# Side-chain replacements in a minibinder for an actinomycete methyltransferase domain

The target is a methyltransferase domain from unclassified Actinomycetes. The site spans helices, strands and loops, mixing aromatic and aliphatic side chains with charged ones.

Target sequence: METPSGPWFNALASYLGPAYLRNAFTYGTVQEVDFIIEILGLKPGMNVLDVGCGPGRHSLELSRRGYEVVGVDLSPEFISLARESASSESLDIEFQVLDVRELAFEEKFDAVICLCQGGFGLLGGDDDADVFLRVSRAVKRGGGVALSAFSSYFALHHLEAGEEFDPRVGVLHEVSNLRNIDGVEAPFDLWTTCFTSRELLLLGEAAGLSNAVTYGCTPGDYGIRPPALDRPEILFVASRGSGL

Starting binder, 94 residues: MIDVTLKLFARDDDGSVDVVHVDVDLSDDNAEPSPTGNPNVTDYVIPVDVEVGGEPVEVEVYVRIRDDDGRPSVLAVDAEADDILVYVRPSRRR

Structure prediction before any mutation:
Amino acid sequence: METPSGPWFNALASYLGPAYLRNAFTYGTVQEVDFIIEILGLKPGMNVLDVGCGPGRHSLELSRRGYEVVGVDLSPEFISLARESASSESLDIEFQVLDVRELAFEEKFDAVICLCQGGFGLLGGDDDADVFLRVSRAVKRGGGVALSAFSSYFALHHLEAGEEFDPRVGVLHEVSNLRNIDGVEAPFDLWTTCFTSRELLLLGEAAGLSNAVTYGCTPGDYGIRPPALDRPEILFVASRGSGL
Amino acid sequence: MIDVTLKLFARDDDGSVDVVHVDVDLSDDNAEPSPTGNPNVTDYVIPVDVEVGGEPVEVEVYVRIRDDDGRPSVLAVDAEADDILVYVRPSRRR
Repeated sequence: METPSGPWFNALASYLGPAYLRNAFTYGTVQEVDFIIEILGLKPGMNVLDVGCGPGRHSLELSRRGYEVVGVDLSPEFISLARESASSESLDIEFQVLDVRELAFEEKFDAVICLCQGGFGLLGGDDDADVFLRVSRAVKRGGGVALSAFSSYFALHHLEAGEEFDPRVGVLHEVSNLRNIDGVEAPFDLWTTCFTSRELLLLGEAAGLSNAVTYGCTPGDYGIRPPALDRPEILFVASRGSGL
Repeated sequence: MIDVTLKLFARDDDGSVDVVHVDVDLSDDNAEPSPTGNPNVTDYVIPVDVEVGGEPVEVEVYVRIRDDDGRPSVLAVDAEADDILVYVRPSRRR
């Protein structure tokens, strides 16, 4: 089945090239991991899947704390950086180059996280919904899911001239500039699928998840707070029922 | 010289957000390059002075650049500041 939207295809191409929307640096990671461990009730020794791990900042932090981590990302470059970082710290983390549309783990992990700006929401609507379902299938019965998405509320509240939001599919179009040494500008397009709290909760229902909650968050500042117009991300947290 | 155009969302204690547009020069003397283990990828830390709510604030901007034979691309951006929360996105200059 082919996806009909041209904008999502352009966002996918941008995602495969530069990954500048992912926080590749260590500040804020400790706070984010602290919250995730607390809200999901994780204990050292549990296994965690980090989907869209980028250069591995959450994976590395979880491993330092004694979790068994598998990190997956589409970018071979990010996986290479993640492996180098893990090796330099003697951390035993499994990193895989993987297109999340081919994610096929079933009931394998105590927790699945998909955290980072730009890690979720780059596939254009229906494909992002399929990724959500695949992420949910990877968690054990009784296990937890934490997934962050870029907020439609924030995107619309701060929409600037030259940016466009397509309300049919919830996709924000941004243009960025990179100027080379010769002063030549190289503008490129960035397409981000944004979500509302209600959309994420409905996806959680479709995935069969329980106890779903959304929080408004900023990278480096996770907490128990509602989504808001001025909070750039929405953190979705839920569990998979034990079904005994 | 590599310039990156960005916008910063600065949240103060009352929850209001100021938007500040910046053009970050990675060749500035104040930019601090660091290797990443990949010879084509360099991290930069650049202090930038901005005005938030009428007050000067120093923001540390982080940029990860891949350079393929003189063709740079941005892999990641981030920012932090003392006492305020900042969030960064790409921008065209307005």

All structures and outcomes here are model predictions, untested by experiment. Each variant is made from and compared with the working design, the best so far, which changes only where stated. Replaced residues belong to the binder, and the partners they touch belong to the target.

## Phe9Leu + Ala76Ser + Leu85Ile + Tyr87Arg

Phe9 packs against target Phe154 and His158, Ala76 against Ala24, and Leu85 against Thr218 and Asp221. Tyr87 lies among Phe150, Phe154, Thr218, Pro219 and Pro232. Does this variant have better predicted affinity than the starting design?

Result: No, far poorer, with no reliable pose. Removing aromatic rings from a largely nonpolar patch and introducing a charge may be responsible.

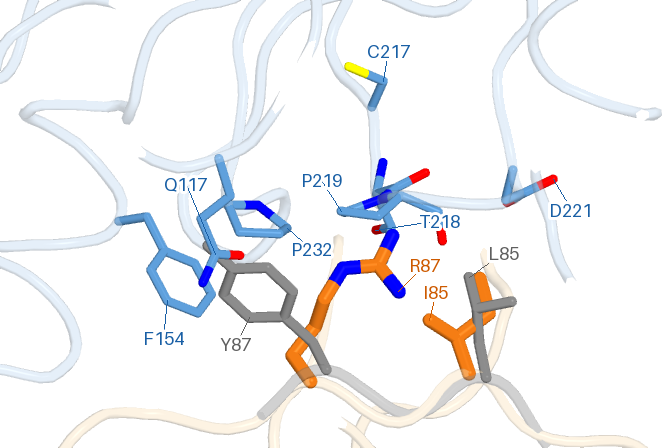
Tyr87Arg and Leu85Ile overlaid on the earlier pose near target Phe154, Thr218 and Pro232, with old side chains gray, new ones orange and target residues blue. Dashes in these pictures mark polar contacts in a single prediction; the text counts only contacts that most of the models share.

## Arg11Asp + Val63Tyr + Ala76Glu + Glu80Phe

Arg11 hydrogen-bonds to the target's Asp230 backbone, Val63 grazes Phe25, Ala76 meets Ala24, and Glu80 meets Tyr27. Is the change predicted to be neutral for binding?

Result: No, it is strongly detrimental, and the model cannot place the binder confidently. Larger side chains may crowd the helix carrying target Ala24 and Phe25.

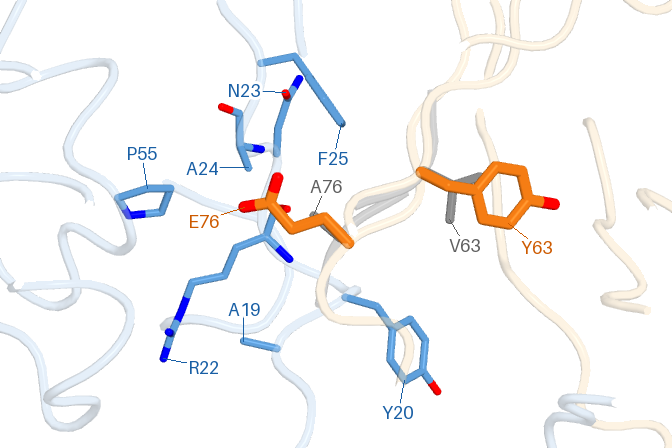
Ala76Glu and Val63Tyr overlaid on the earlier pose near target Ala24 and Phe25.

## Val74Leu + Leu75Tyr + Ala79Gln + Arg94His

Val74 touches target Leu178, Leu75 touches Phe78, and Ala79's backbone hydrogen-bonds to Tyr27. Arg94 has no stable partner. Is modelled complex formation favored or disfavored?

Result: Heavily disfavored, with no dependable pose. Three replacements enlarge residues on the same target-facing strand, which may lack the room.

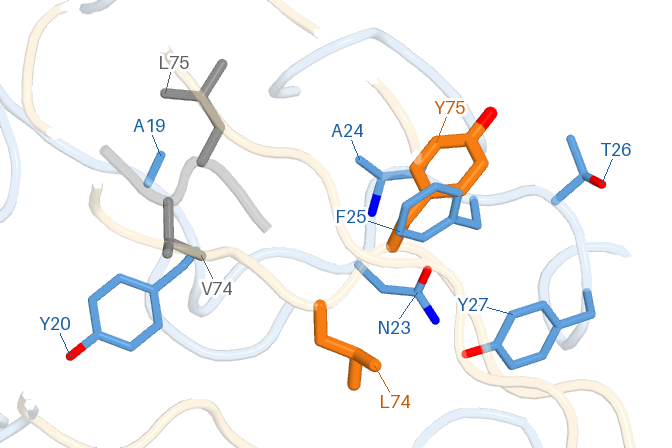
Leu75Tyr and Val74Leu overlaid on the earlier pose near target Tyr20, Ala24 and Phe25.

## Asp3Glu + Thr5Phe + Arg11Gln + Ser91Gly

Asp3 salt-bridges target Arg179, and Thr5 hydrogen-bonds to the Asn177 backbone. Arg11 contacts Asp230 but sits near the like-charged Arg231, while Ser91 brushes Glu160, Val175 and Ser176. Is any binding benefit expected?

Result: Yes, a predicted benefit, and this becomes the working design. Glu3 keeps the salt bridge, Phe5 packs along target Asn177, Leu178 and Arg179, and Gly91's backbone hydrogen-bonds to Ser176 and Asn177. Gln11 loses steady contact. Binder Arg93 gains a salt bridge to Glu185, while Arg92 loses its backbone bond to Val175. A closer fit to the target loop and less charge repulsion could both contribute.

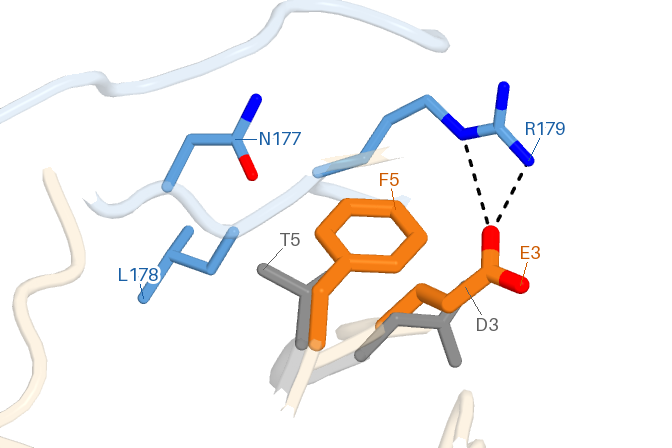
Thr5Phe and Asp3Glu beside target Asn177, Leu178 and Arg179.

## Asp43Glu + Pro72Asp + Glu80Leu + Leu85Ser

In order, the old residues pack against target Phe25, Leu178, Tyr27 and Asp221. Is this variant a predicted improvement on the working design?

Result: No, a step backward. Leu80 still meets Tyr27, but Glu43 only grazes Phe25, and Asp72 and Ser85 lose their partners. Trading nonpolar packing for small polar groups probably costs.

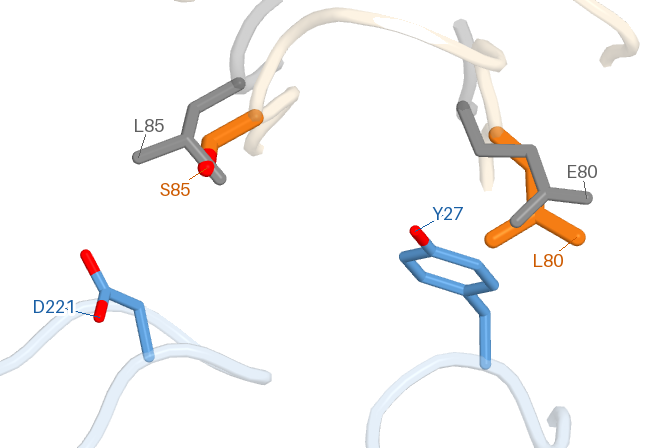
Leu85Ser and Glu80Leu with target Asp221 and Tyr27.

## Val19Ile + Tyr62Asp + Tyr87Trp + Gly91Gln

Val19 skims target His158 and Glu160, and Tyr62 packs on Phe25 and Tyr27, hydrogen-bonding to the latter. Tyr87 occupies the Phe154 patch, and Gly91 bonds to Ser176 and Asn177. Does computed affinity rise?

Result: No, it falls sharply. Ile19 packs on His158, but Asp62 loses contact, Trp87 exchanges Phe150 for Thr218, and Gln91 gives up the Asn177 bond. Stripping aromatic cover from Phe25 and Tyr27 is one plausible cause.

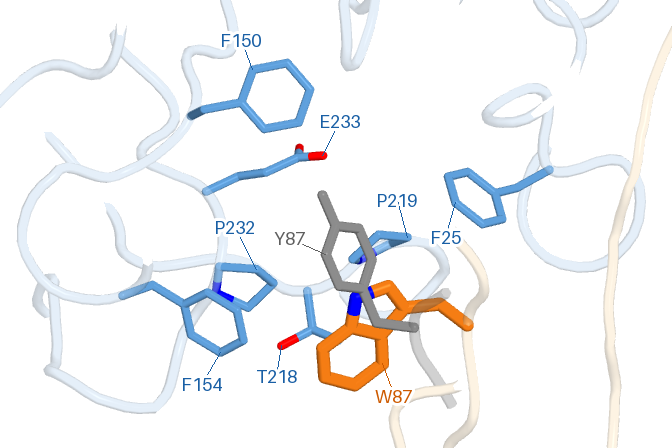
Tyr87Trp among target Phe150, Phe154, Pro219 and Pro232.

## Glu3Tyr + Lys7His + Arg64Phe + Arg93Thr

Glu3 salt-bridges target Arg179, Lys7 pairs with Glu160 and Glu163, and Arg93 with Glu185. Arg64 rests on Phe25. Is the change expected to leave binding unaffected?

Result: No, it is very harmful, and no trustworthy pose emerges. The new side chains are essentially uncharged, so lost salt bridges are a likely cause.

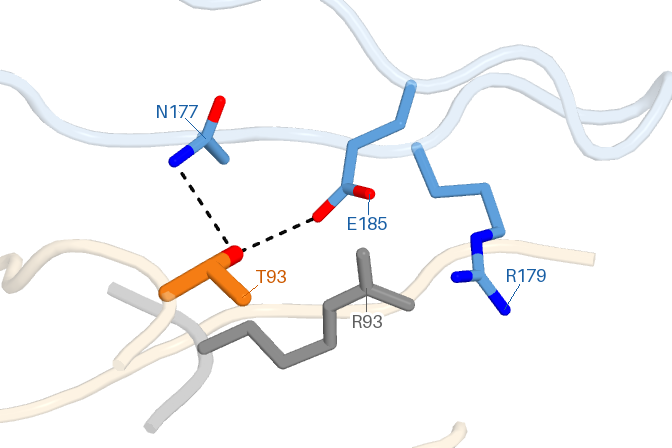
Arg93Thr near target Asn177, Arg179 and Glu185.

## Val17Lys + Val19Asn + Ala76Lys + Glu80Phe

Val17 packs on target His158 and Asp230, with Val19 at the fringe. Ala76 now sits against Leu21 and Phe25, and Glu80 against Tyr27. Does the model favor or disfavor complex formation?

Result: It strongly disfavors it, leaving the pose uncertain. Long, charged lysines may fit badly where small nonpolar residues packed.

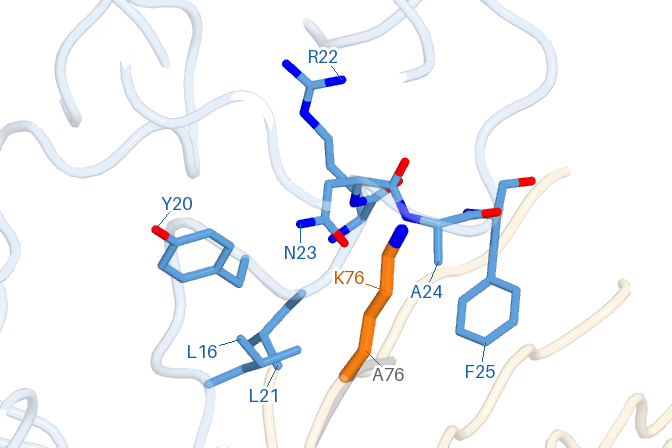
Ala76Lys overlaid on the earlier pose near target Leu21 and Phe25.

## Phe5Lys + Lys7Ala + Ser16Ile + Asp78Glu

Phe5 lines the target's Leu178 loop, Lys7 pairs with Glu160 and Glu163, and Ser16 brushes Asp230. Asp78 packs on Phe25 and hydrogen-bonds to the Thr26 backbone. Is there any predicted binding benefit?

Result: None. It is a major liability, without a credible pose. Ala7 cannot form salt bridges, and Lys5 may be repelled by target Arg179.

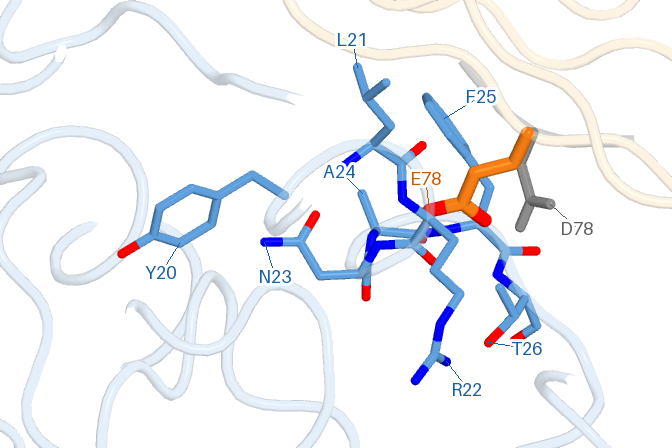
Asp78Glu overlaid on the earlier pose near target Arg22, Phe25 and Thr26.

## Asn38Met + Val61Ala + Glu80Gln + Arg92Asn

Asn38 grazes target Glu77, Val61 has no steady partner, and Glu80 packs on Tyr27. Arg92 lies loosely by Ala161, Gly162, Val175 and Asn177. Is this a predicted improvement?

Result: Yes, and it becomes the working design. Met38 packs on target Phe78 and Leu81, Asn92 hydrogen-bonds to Asn177, Gln80 keeps Tyr27, and Ala61 stays clear. Binder Lys7 gains a bond to the His158 backbone, while Met1 stops packing on Ile181. Flexible, nonpolar methionine and short, polar asparagine seem suited to their partners, though neither is tested alone.

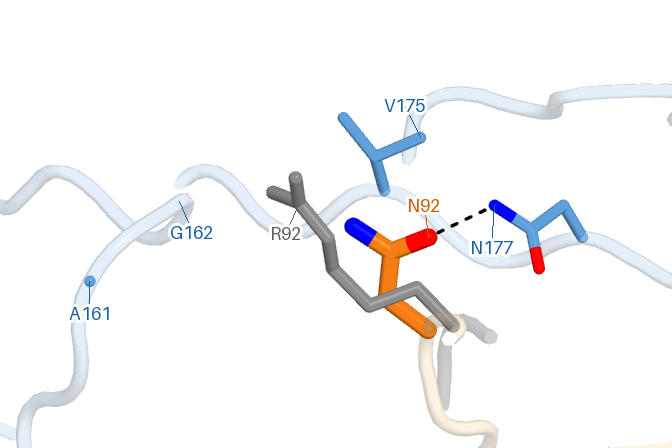
Arg92Asn near target Val175 and Asn177.

## Tyr62Met + Ser73Glu + Arg89Lys + Arg93Ile

Tyr62 covers target Phe25 and Tyr27, and Ser73 skims Leu178. Arg89 packs on Pro18, salt-bridges Glu174 and hydrogen-bonds to Thr192, while Arg93 bonds to Asn177 and Glu185. Is predicted affinity better?

Result: No, much poorer, and the binder shifts. Met62 keeps its partners and Glu73 remains marginal. Lys89 retains Glu174 but loses Thr192, and Ile93 moves onto Phe188. Arginine's hydrogen bonding may matter beyond its charge.

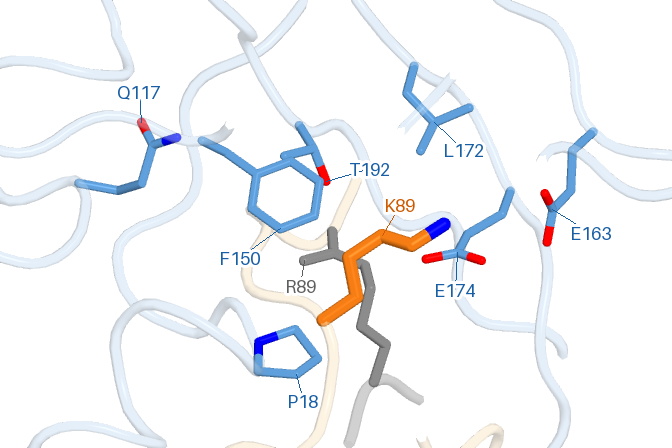
Arg89Lys near target Pro18, Glu174 and Thr192.

## Thr36Leu + Ala76Ser + Asp78His + Arg89Ile

Thr36 brushes target Leu81, and Ala76 packs on Leu21 and Phe25. Asp78 now salt-bridges Arg22, and Arg89 pairs with Glu174. Is this neutral for modelled binding?

Result: No, it is severely detrimental, with no convincing pose. Removing complementary charges at binder positions 78 and 89 could explain it.

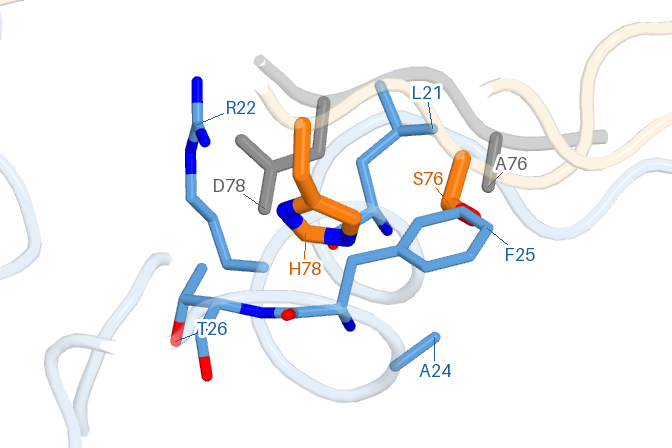
Asp78His and Ala76Ser overlaid on the earlier pose near target Leu21, Arg22 and Phe25.

## Ser16Thr + Val17Ala + Asp78Asn + Arg94Ile

Ser16 grazes target Asp230, and Val17 packs on it and His158. Asp78 pairs with Arg22, and Arg94 with Glu160. Is complex formation predicted to be helped or hindered?

Result: Greatly hindered, and the pose moves. Thr16 stays marginal, Ala17 loses His158, and Ile94 has no partner. Asn78 still packs on Phe25 but forms no salt bridge, suggesting that shape alone is insufficient there.

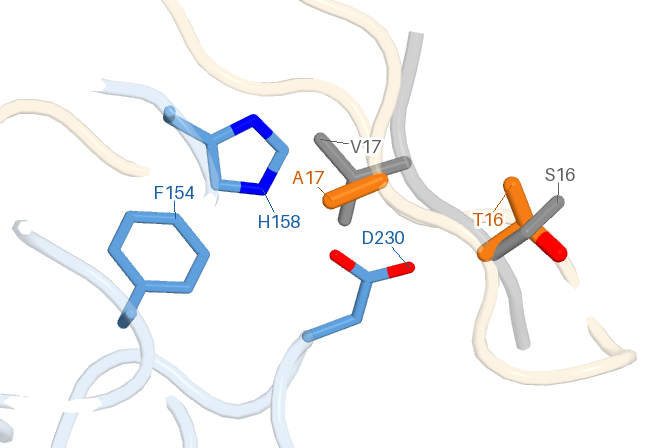
Val17Ala and Ser16Thr near target His158 and Asp230.

## Val19Thr + Asp43Glu + Arg64Asp + Ser73Asp

Val19 packs on target His158 and Asp43 on Phe25. Arg64 lightly touches Ala24, Phe25 and Phe78, and Ser73 skims Leu178. Is any binding benefit computed?

Result: None, and the penalty is large. Thr19 and Glu43 lose their packing, while both new aspartates make only glancing contact. Added negative charge near nonpolar surface may hurt, but the contacts do not fully explain the drop.

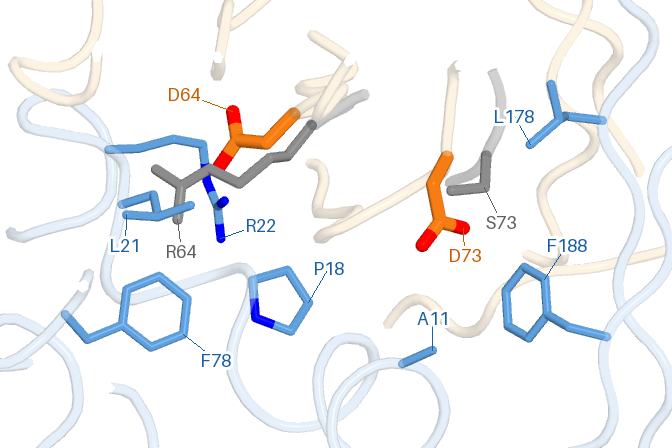
Arg64Asp and Ser73Asp near target Leu21, Arg22 and Leu178.

## Val19Ala + His21Asn + Arg66Ile + Gly91Ala

Val19 packs on target His158, His21 hydrogen-bonds to Glu160, Arg66 brushes Ser14, and Gly91 bonds to the Asn177 backbone. Is this expected to improve binding?

Result: No, it is a long step backward. Ala19 and Asn21 lose contact, and Ile66 only grazes Leu16. Ala91 forfeits the Asn177 bond, as Gln91 did, hinting that this backbone geometry suits glycine.

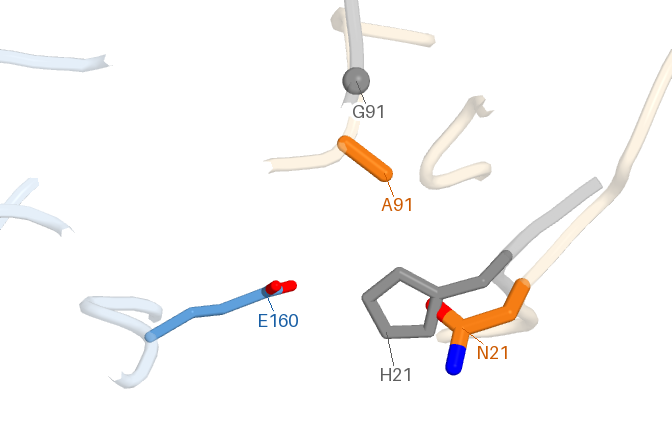
Gly91Ala and His21Asn, with target Glu160.

## Lys7Ile + Phe9Met + Asp78Met + Arg94Gln

Lys7 and Arg94 pair with target Glu160, Lys7 also with Glu163, and Asp78 with Arg22. Phe9 packs on Phe154 and His158. Does modelled affinity improve?

Result: No, it is far poorer, and the binder's placement is unreliable. Lost charge pairing again seems likely to contribute.

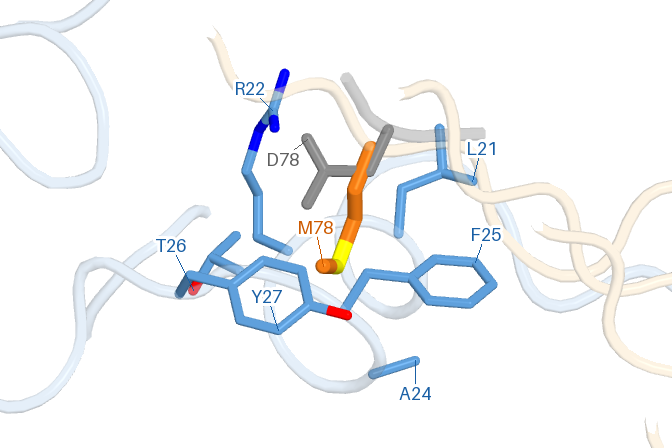
Asp78Met overlaid on the earlier pose near target Arg22 and Phe25.

## Phe5Tyr + His21Arg + Val77Trp + Tyr87Met

Phe5 packs on target Asn177 and Leu178, His21 bonds to Glu160, and Val77 skims Leu21 and Phe25. Tyr87 meets Arg22, Phe154, Pro219 and Pro232. Is the predicted effect on binding neutral?

Result: No, markedly detrimental. Arg21 salt-bridges Glu160, but Tyr5 loses Leu178, Met87 loses Arg22, and Trp77 stays peripheral. Binder Lys7 and Met38 also shed contacts. These losses apparently outweigh the new charge pair.

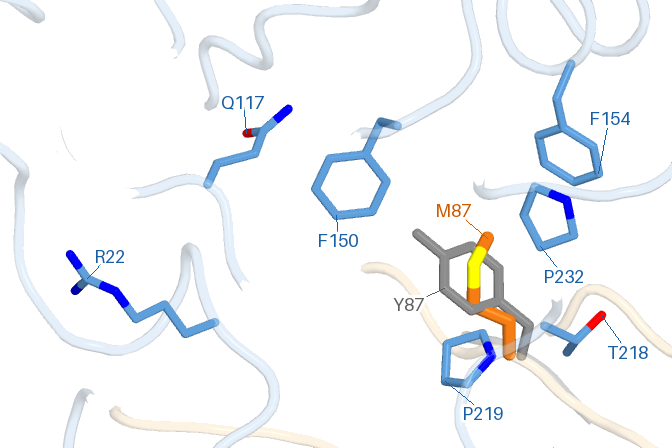
Tyr87Met near target Arg22, Phe154, Pro219 and Pro232.

## Phe5Trp + Ser16Pro + Val63Leu + Pro90Ser

Phe5 lies on target Asn177 and Leu178, and Pro90 on Leu21 and Leu190. Ser16 and Val63 graze Asp230 and Phe25, respectively. Is complex formation favored or disfavored in the prediction?

Result: Disfavored. Trp5 spreads further, reaching Ser176, Arg179 and Glu185, while Pro16 and Leu63 remain marginal. Ser90 bonds to Asn177 but leaves the leucines, and binder Gly91 loses its Asn177 bond. Proline's packing and rigidity may be worth more than the added contacts.

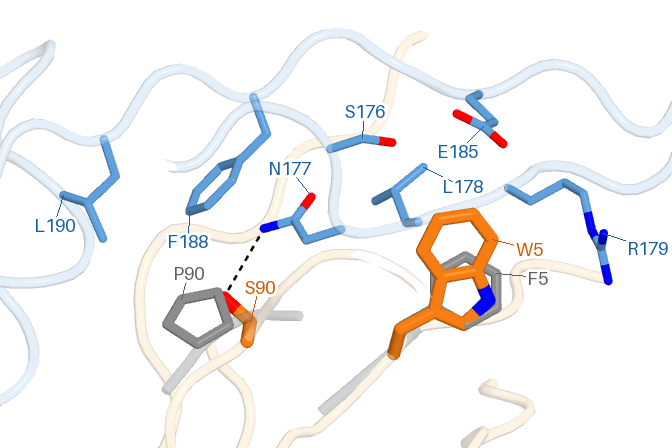
Phe5Trp and Pro90Ser near target Asn177, Leu178 and Leu190.

## What the predictions favor

The best design carries Asp3Glu + Thr5Phe + Arg11Gln + Ser91Gly and Asn38Met + Val61Ala + Glu80Gln + Arg92Asn. Its predicted binding is far better than the starting design's, and its interface is modelled with confidence.

Final binder: MIEVFLKLFAQDDDGSVDVVHVDVDLSDDNAEPSPTGMPNVTDYVIPVDVEVGGEPVEVEAYVRIRDDDGRPSVLAVDAQADDILVYVRPGNRR

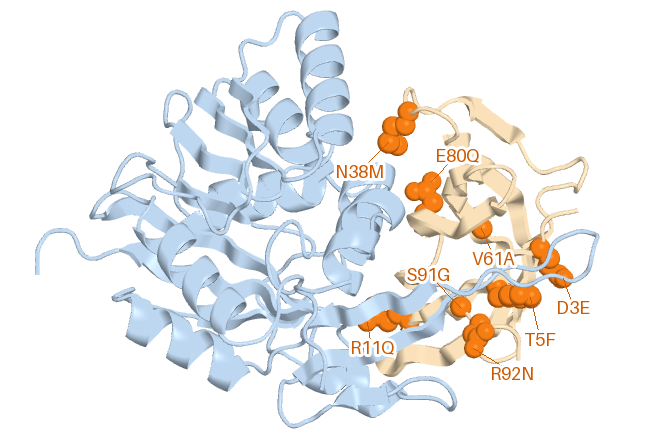
The final complex, with the target pale blue, the binder pale orange and side chains that differ from the start as orange spheres.

Because replacements always come in groups, each positional preference is an inference.

The predictions favor aromatic binder residues on the target's nonpolar patches: Phe5 on Leu178, Phe9 and Tyr87 around Phe154, and Tyr62 on Phe25 and Tyr27. Nonpolar Met38 suits target Phe78 and Leu81, Pro90 suits Leu21 and Leu190, and Val17 and Val19 suit His158. Binder position 76, against target Leu21 and Phe25, appears best kept small and nonpolar.

They also favor matched charges. Binder Glu3 and Asp78 face target Arg179 and Arg22, while binder Lys7, Arg89, Arg93 and Arg94 face the target's Glu160, Glu163, Glu174 and Glu185. Gly91 and Asn92 supply hydrogen bonds to target Asn177.

The changes to avoid, by these predictions, are neutralizing those charge pairs, enlarging positions 76 or 91, and replacing nonpolar packing with polar groups. Even close substitutes, such as Asp78Glu, Arg89Lys and Phe5Tyr, appear only in variants with much poorer predicted binding.